# An antibody against the histidine-bearing loop of Bacillus ComG

A histidine sits at the end of a glycine-rich loop in the Bacillus competence protein ComG, just before a strand of valine, proline, isoleucine and leucine. The starting binder, an antibody Fv, meets it with both chains. All structures and outcomes here come from a structural model, so they are plausible but unmeasured predictions.

Target: MLISGSLAMFFHLFLARQQENEGFMQREWIISVEQIMNECKQSQTVQTAEHGSVLICRNLSGQEVRFEIYHSMIRKRVDGKGHVPILGHIKTMKAEVRNGMLWLKVKSENDKEYQTAVPVYTSLGGG

Starting Fv: VH: QVQLVQSGAEVKKPGASVKVSCKASGYNFADLNVVWVRQAPGQGLEWMGDLYNKLNLTFYSENFKGRVTMTRDTSTSTVYMELSSLRSEDTAVYYCARLDTEEDYLDHWGQGTLVTVSS VL: DIQMTQSPSSLSASVGDRVTITCQASQDIKKDLSWYQQKPGKAPKLLIYYADDLEDGVPSRFSGSGSGQDYTLTISSLQPEDFATYYCLQLWDPPWTFGQGTKLEIK

Here is the predicted structure of the unmutated complex.
């Protein structure tokens, strides 16, 4: 699979160059996005608001955890309190709950995107 | 014991720049979030901007139109606020304060730095 | 931007009086409001956060209340050391905005 091997090499080189040139670490981005997804994966319920620009997860303690865009960052609030910065240099965040899956797409100020999905509990108790 | 210790008073001419330091101790510097607030003589408090140290993010009040820059030096646990193109109305006491992002308050303040702009 | 309107701008009261200071936001700020005391020549000091939570070390004569757009700081029995200017601050939505301040003078 010469084309597949060459494509994988190109992808790795592209990611390394992109990380070097954009002034933020792709690893930090992925870790931060996956931390959001893990919190919501472990939550009792997951909802979205504001056409997907707000993600609301009710954790096992019954608290409402809110992730939302604020200027160029994603901030976290718990029960309407706080202004905890989670991830910076963000242009947009879009969350969607569909068919028992939470989809999250994040776009950087440089128009680079990261999208991931996890299974979640629904508010209907579909466990 | 969280402490924020600011640099001393400064006298500047119009058009110059000033750089105020705020040295933090008694707290994990990597987790420090700082708000800069100023107060003109006899006036109220005015937000200038925030620095979120962990994410290396800064946000500035539009009232300063790009004249303010906030930076940090992790090796000395110090944050800085620089205000350029100084005018007489920039005469004020400048404060740094720690922002608690989990409870949303400013619980520790520096002692303030008087900047006097006079011709 | 959220505007914070503080009233009164100044007041005079006697030791032992109950005083109230109000802060009105231009929109619902979900109790994301803190109160600060500032004495002449000193940095502000946190008194109350999240509208009604008392900061450690602050005398129990200070209390806060309110929700939505309307918030109140109360001093139940005024002491001589309470002469100061008081500010509210909202951190619900940036830019962060302070009230204009209330100067409390002790007779």
């Amino acid at each position: 699979m010469l084309i597949s091997g060459s494509l994988a090499m190109f992808f790795h080189l592209f990611l390394a160059r992109q990380q070097e040139n954009e002034g933020f670490m792709q690893r930090e981005w992925i870790i931060s996005v996956e931390q959001i997804m893990n919190e919501c994966k472990q939550s009792q319920t997951v909802q979205t608001a504001e056409h997907g620009s707000v993600l609301i997860c009710r954790n096992l303690s019954g608290q409402e955890v809110r992730f939302e865009i604020y200027h160029s960052m994603i901030r976290k609030r718990v029960d309407g309190k706080g202004h905890v910065p989670i991830l910076g240099h963000i242009k947009t965040m879009k969350a969607e709950v569909r068919n028992g899956m939470l989809w999250l797409k994040v776009k950087s100020e440089n128009d680079k995107e990261y999208q991931t999905a996890v299974p979640v509990y629904t508010s209907l108790g579909g466990g | 014991q969280v402490q924020l210790v600011q640099s001393g008073a400064e006298v500047k001419k119009p058009g110059a720049s000033v750089k105020v330091s705020c040295k933090a101790s008694g707290y994990n510097f990597a987790d420090l979030n700082v708000v800069w607030v100023r107060q003109a003589p006899g006036q109220g408090l005015e937000w200038m901007g925030d620095l979120y140290n962990k994410l290396n993010l800064t946000f500035y009040s539009e009232n300063f139109k790009g004249r303010v820059t906030m930076t940090r030096d992790t090796s000395t646990s110090t944050v800085y606020m620089e205000l350029s193109s100084l005018r007489s109305e920039d005469t004020a006491v400048y404060y740094c304060a720690r922002l608690d992002t989990e409870e949303d308050y400013l619980d520790h303040w520096g002692q303030g730095t008087l900047v006097t702009v006079s011709s | 931007d959220i505007q914070m309107t503080q009233s009164p701008s100044s007041l005079s009261a006697s030791v032992g009086d109950r005083v109230t200071i109000t802060c009105q936001a231009s929109q619902d700020i979900k109790k994301d409001l803190s109160w600060y005391q500032q004495k002449p020549g000193k940095a502000p000091k946190l008194l109350i956060y999240y509208a009604d939570d008392l900061e450690d070390g602050v005398p129990s004569r200070f209390s806060g209340s309110g929700s939505g757009q309307d918030y109140t700081l109360t001093i139940s029995s005024l002491q001589p050391e309470d002469f100061a200017t008081y500010y509210c601050l909202q951190l619900w939505d940036p830019p962060w905005t302070f009230g204009q301040g209330t100067k409390l003078e002790i007779k």

Heavy- and light-chain residues carry H: and L:, while unprefixed residues, such as that histidine, H83, belong to the target. Numbering is sequential along each chain. Each mutant is built on the current lead, initially the starting Fv, and compared with it.

## Around H83

The first mutant combines H:Y52→D and H:L55→V, both in CDR-H2. The tyrosine hydrogen-bonds to H83 and lies against M73, H83 and P85, while the leucine covers P85, I86 and L87. The predicted change in binding is a large decrease. No reliable pose emerges, but shrinking both side chains and putting a charge beside nonpolar surface are plausible causes.

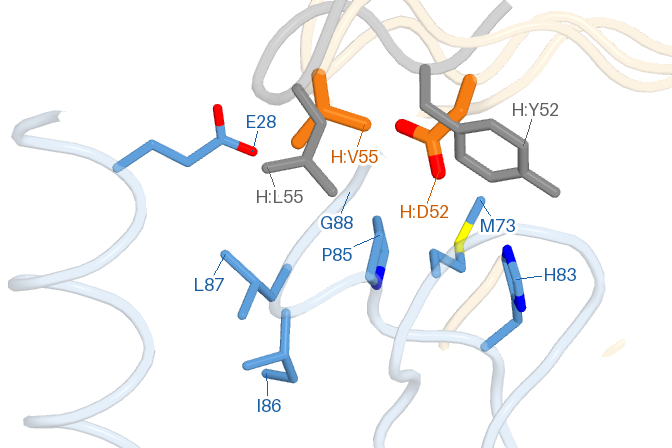
H:Y52→D and H:L55→V near M73, H83 and P85 to L87, with old side chains gray, new ones orange and target residues blue. Each close-up shows one of several predicted models, with close polar atoms joined by dashes; the discussion ignores those that don't recur across predictions.

Next come H:F59→S and H:T101→Q. H:F59 rests on H71 and M73. H:T101, in CDR-H3, forms a backbone-to-backbone hydrogen bond with H83 and nestles against H83, V84 and P85. With these changes, affinity will probably fall. The serine hydrogen-bonds to Y70 and H71 but leaves M73, and the glutamine keeps only the backbone bond. The new polar contacts apparently cannot repay the lost packing.

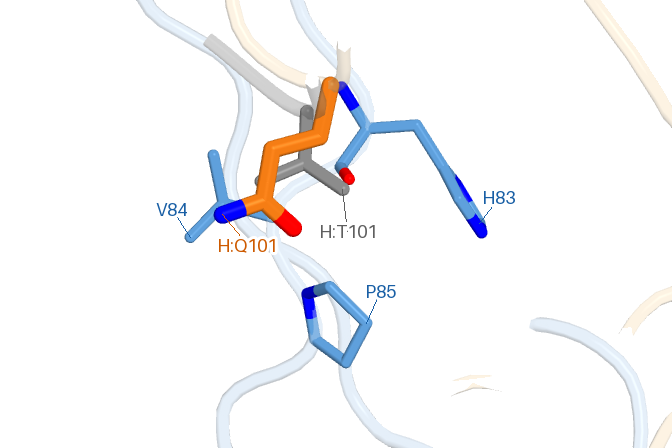
H:T101→Q beside H83, V84 and P85.

H:Y52→S replaces the ring on H83, and its partner H:E102→V replaces a glutamate that only grazes K81, G82 and V84. Incorporating them is expected to reduce affinity sharply. The model cannot place this binder with confidence. Serine has a hydroxyl, but presumably lacks the reach and surface of tyrosine.

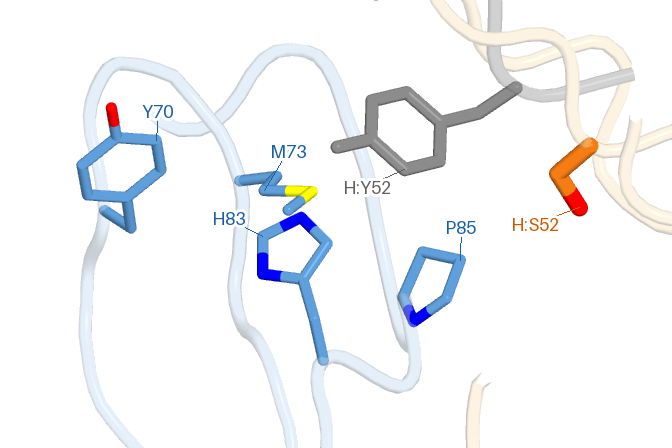
H:Y52→S with Y70, M73, H83 and P85.

Another mutant pairs H:Y52→H, at the same H83 contact, with L:D32→F, at the CDR-L1 salt bridge to R77. The binder then shows a large predicted loss relative to the current lead. Again the pose is uncertain. Phenylalanine cannot form the salt bridge, so the smaller ring at H:52 may be only part of the trouble.

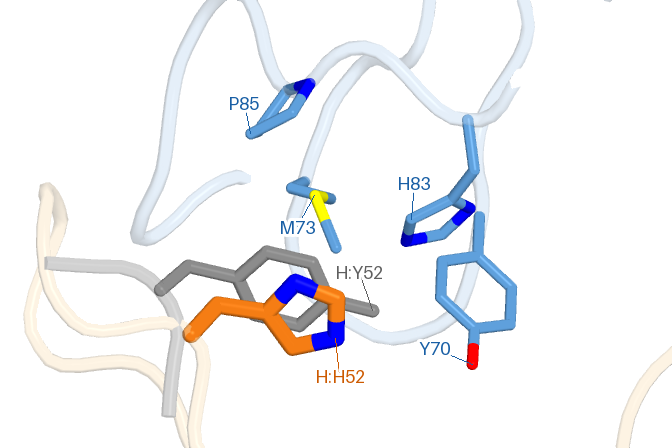
H:Y52→H with Y70, M73, H83 and P85.

## The G82 loop and the P85 strand

H:K54→R alters a lysine with no steady contact, and H:D104→N alters an aspartate that touches G82 and hydrogen-bonds to its backbone. The computed effect on binding is an increase, and this mutant becomes the current lead. The arginine just reaches E28 on the target helix, and the asparagine gives up the hydrogen bond but lies against both G82 and H83. H:N56 gains a backbone hydrogen bond with H89, while L:W92 loses one with R77. A neutral residue may suit the loop better, though either change could be responsible.

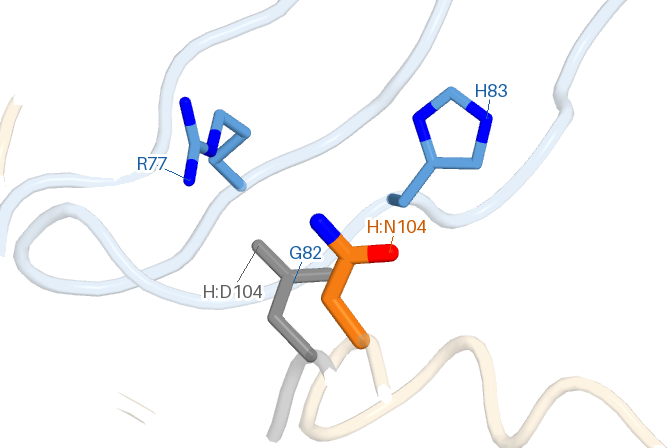
H:D104→N near R77, G82 and H83.

H:L55→H and L:W96→Q replace side chains that now sit on P85 and L87, and on H83, respectively. In that case, affinity will probably drop steeply. The histidine bonds to the P85 backbone but lets go of L87, and the glutamine merely brushes Y70. Both seem to trade useful nonpolar cover for weak polar contact.

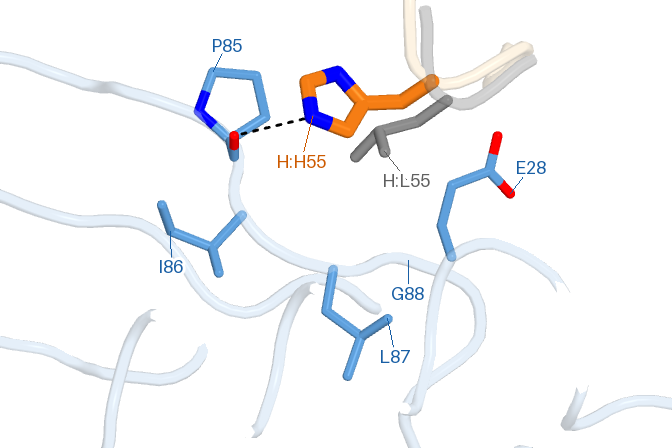
H:L55→H with E28 and P85 to G88.

H:L55→M revisits the leucine on P85 and L87, alongside H:T101→N at the threonine on H83 to P85. Making both changes is predicted to cut affinity heavily. Methionine still covers P85, I86 and L87, but asparagine loses the backbone bond to H83 and hardly meets the target. That makes H:101 the likelier source of the loss.

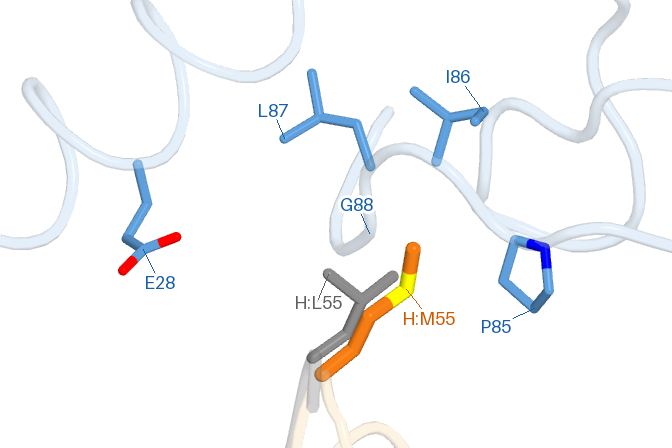
H:L55→M with E28 and P85 to G88.

H:N104→L changes the residue on G82 and H83, and L:W96→Y changes the CDR-L3 ring on H83. Afterward, modelled affinity is about level with the current lead, which stays. Leucine keeps the H83 contact, and tyrosine hydrogen-bonds to Y70 instead. Either both are tolerated or their effects cancel.

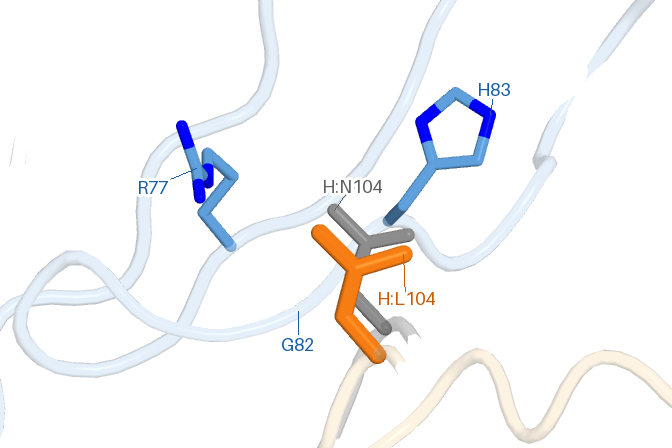
H:N104→L near R77, G82 and H83.

## The light-chain aspartates

In the current lead, L:D53 of CDR-L2 forms a salt bridge with K81, and L:D93 of CDR-L3 hydrogen-bonds to H71. The changes L:D53→W and L:D93→V give a large predicted decrease in binding. Tryptophan only skims K81 and valine only skims Y70, although L:W96 settles onto Y70. These polar target residues probably need polar partners more than added bulk.

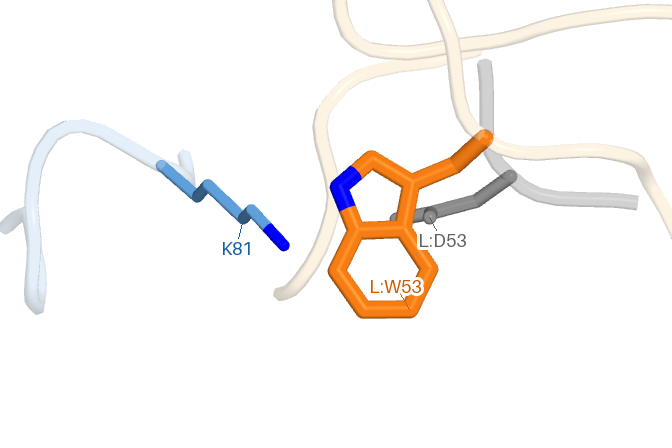
L:D53→W beside K81.

H:R54→K undoes the light touch on E28, while L:D93→K reverses the charge facing H71. With this pair, affinity is likely to decline. Neither lysine finds a firm partner and the bond from H:N56 to H89 disappears, despite new contacts from L:W92 to R75 and L:W96 to Y70. The site's several basic residues may also disfavor a positive charge at L:93.

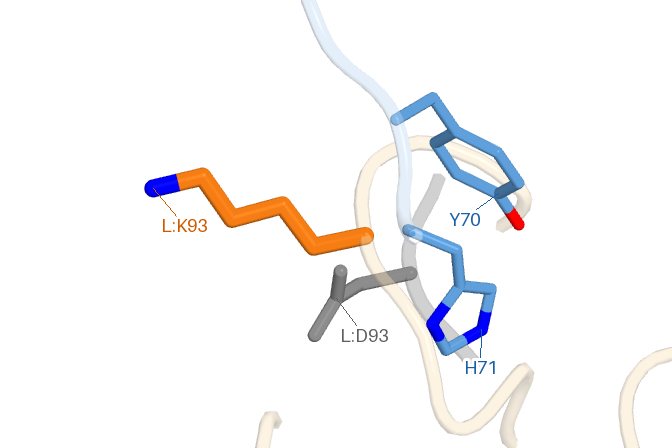
L:D93→K near Y70 and H71.

## The heavy chain along H83 to H89

H:L55→Y and H:F59→M alter the leucine on P85 and L87 and the ring on H71 and M73. Introducing them is expected to weaken affinity greatly. The tyrosine hydrogen-bonds to Q35 and lies on I86, and the methionine keeps only M73. H:L57 shifts from M73 and H89 to P85, and H:N56 loses its H89 bond. The hydroxyl may be drawing CDR-H2 out of position.

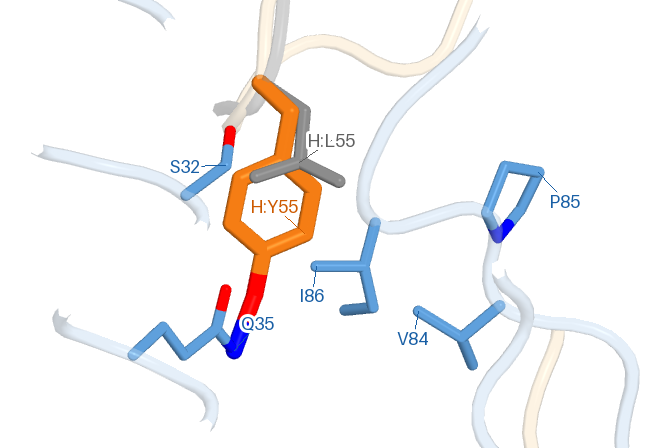
H:L55→Y with Q35, V84, P85 and I86, showing the old binder overlaid on the new pose.

H:Y52→F removes the hydroxyl that bonds to H83, and H:L99→F enlarges a residue that scarcely reaches H83. The result is a predicted loss in affinity against the current lead. H:F52 still sits on H83 and P85, and H:F99 now presses on H83. With the packing preserved, the missing hydrogen bond is a reasonable suspect, though crowding at H:99 is also possible.

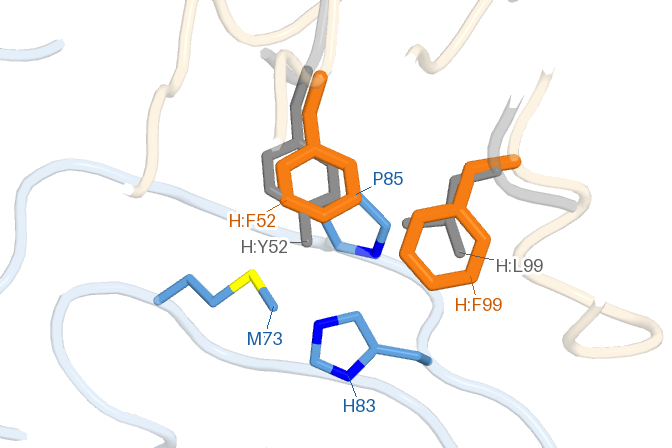
H:Y52→F and H:L99→F around M73, H83 and P85.

H:L55→V, on P85 and L87, now comes with L:W92→Y, where the tryptophan leans on R77 and makes a backbone hydrogen bond with Y70. The modelled change in binding is a large decrease. Valine touches the same two residues, and tyrosine stays on R77, with the backbone bond moving there too. The contacts do not explain so large a loss.

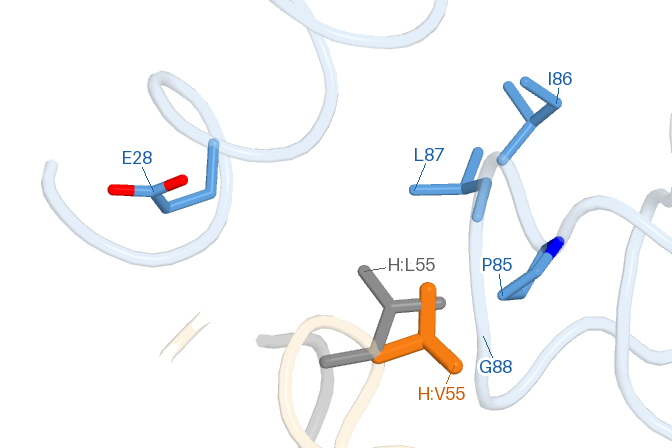
H:L55→V with E28 and P85 to G88.

H:R54→K, at the fringe of E28, returns with H:T101→S, which takes a methyl group from the residue on H83, V84 and P85. Here affinity will probably fall a long way. The lysine has no stable contact. Serine keeps the backbone bond but packs only on V84, and L:W96 slips off H83, suggesting that the methyl helps seat the loop.

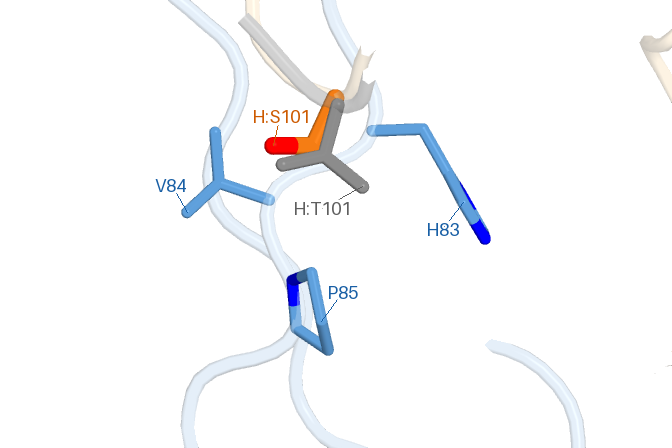
H:T101→S beside H83, V84 and P85.

H:L55→F at the P85 and L87 contact is paired with L:P94→L, where proline rests on Y70 and H71. Incorporating these is predicted to boost affinity, and the mutant becomes the current lead. Phenylalanine spans P85 through G88 and makes a backbone hydrogen bond with H89. The leucine keeps proline's contacts and adds a backbone bond with Y70, which L:D93 also hydrogen-bonds. H:N104 loosens from G82. A broad ring without a polar group seems to fit the strand, though the two changes share the credit.

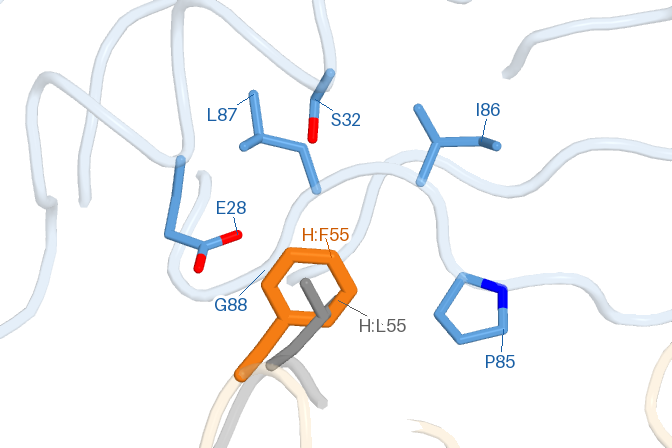
H:L55→F with E28, S32 and P85 to G88.

## The G80 to H83 loop

H:D31→T alters a CDR-H1 residue with no lasting contact, and H:N104→F alters one that now only grazes G82 and H83. The binder shows a predicted gain in affinity and becomes the current lead. The threonine stays clear of the target, while phenylalanine lies on G82 and H83. L:Y50 extends to G80, although H:E103 loses its salt bridge with K81 and H:F59 leaves M73. Glycine leaves the backbone exposed to a flat ring, so H:F104 is the more likely contributor.

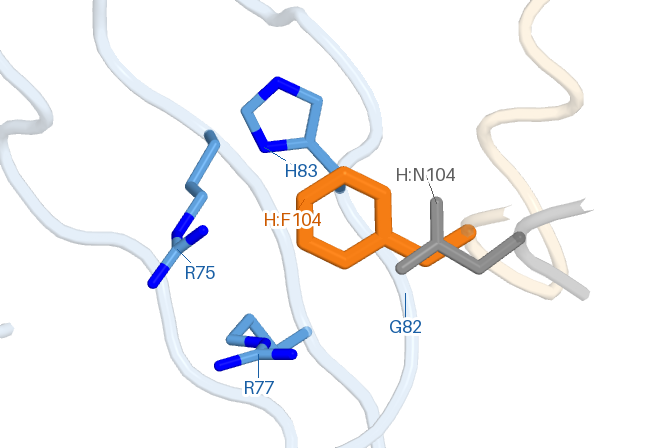
H:N104→F with R75, R77, G82 and H83.

H:F104→R replaces that ring on G82 and H83, and L:Y50→F trims the hydroxyl from the ring on G80 and K81. The computed effect on binding is a decrease. L:F50 keeps its contacts, but the arginine makes no steady one, perhaps repelled by R75 and R77. H:Y105 moves onto G82 and H83 and the H:E103 salt bridge returns, apparently without making up the difference.

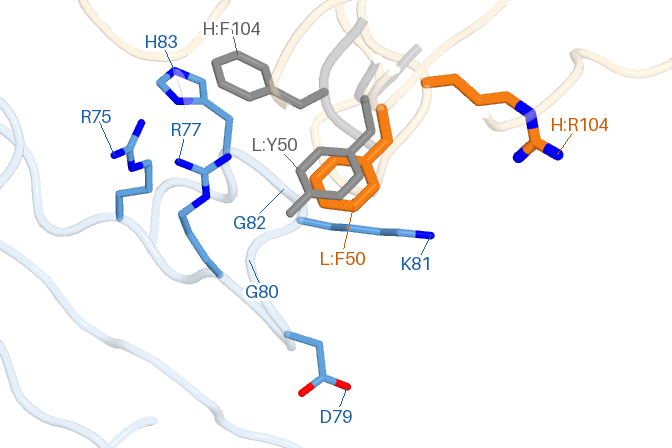
H:F104→R and L:Y50→F with R75, R77 and D79 to H83.

## What this surface wants

The best design overall carries H:D31→T, H:K54→R, H:L55→F, H:D104→F and L:P94→L. It is predicted to bind far better than the starting Fv, with a confidently modelled interface in which H:R54 forms a salt bridge with E28.

Final Fv: VH: QVQLVQSGAEVKKPGASVKVSCKASGYNFATLNVVWVRQAPGQGLEWMGDLYNRFNLTFYSENFKGRVTMTRDTSTSTVYMELSSLRSEDTAVYYCARLDTEEFYLDHWGQGTLVTVSS VL: DIQMTQSPSSLSASVGDRVTITCQASQDIKKDLSWYQQKPGKAPKLLIYYADDLEDGVPSRFSGSGSGQDYTLTISSLQPEDFATYYCLQLWDLPWTFGQGTKLEIK

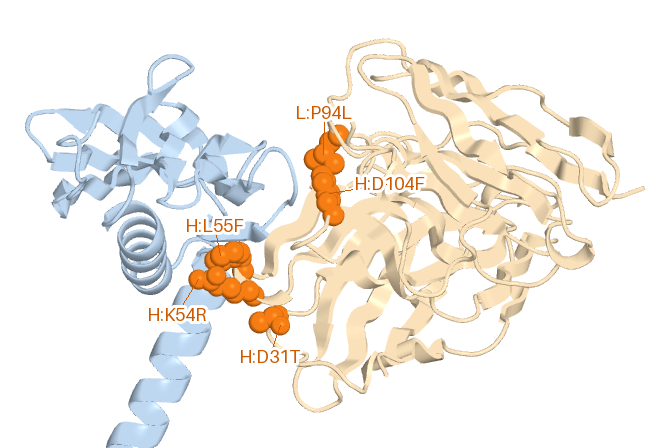
The whole final complex, with the target pale blue, the binder pale orange and side chains that differ from the start as orange spheres.

Since every mutant carries two changes, preferences at single positions are inferences. The predictions favor surrounding H83 with a tyrosine at H:52 for packing and a hydrogen bond, a threonine at H:101 for backbone pairing and a snug fit, and a phenylalanine at H:104 over G82. They also favor phenylalanine at H:55 along P85 to G88, and nonpolar residues at H:59 and L:94 against H71.

At the rim they favor matched polar partners: arginine at H:54 for E28, and aspartates at L:32 for R77, L:53 for K81 and L:93 for H71. They disfavor replacing H:Y52 or H:T101, putting valine or a ring with a polar group at H:55, stripping those aspartates, and adding positive charge at H:104 or L:93.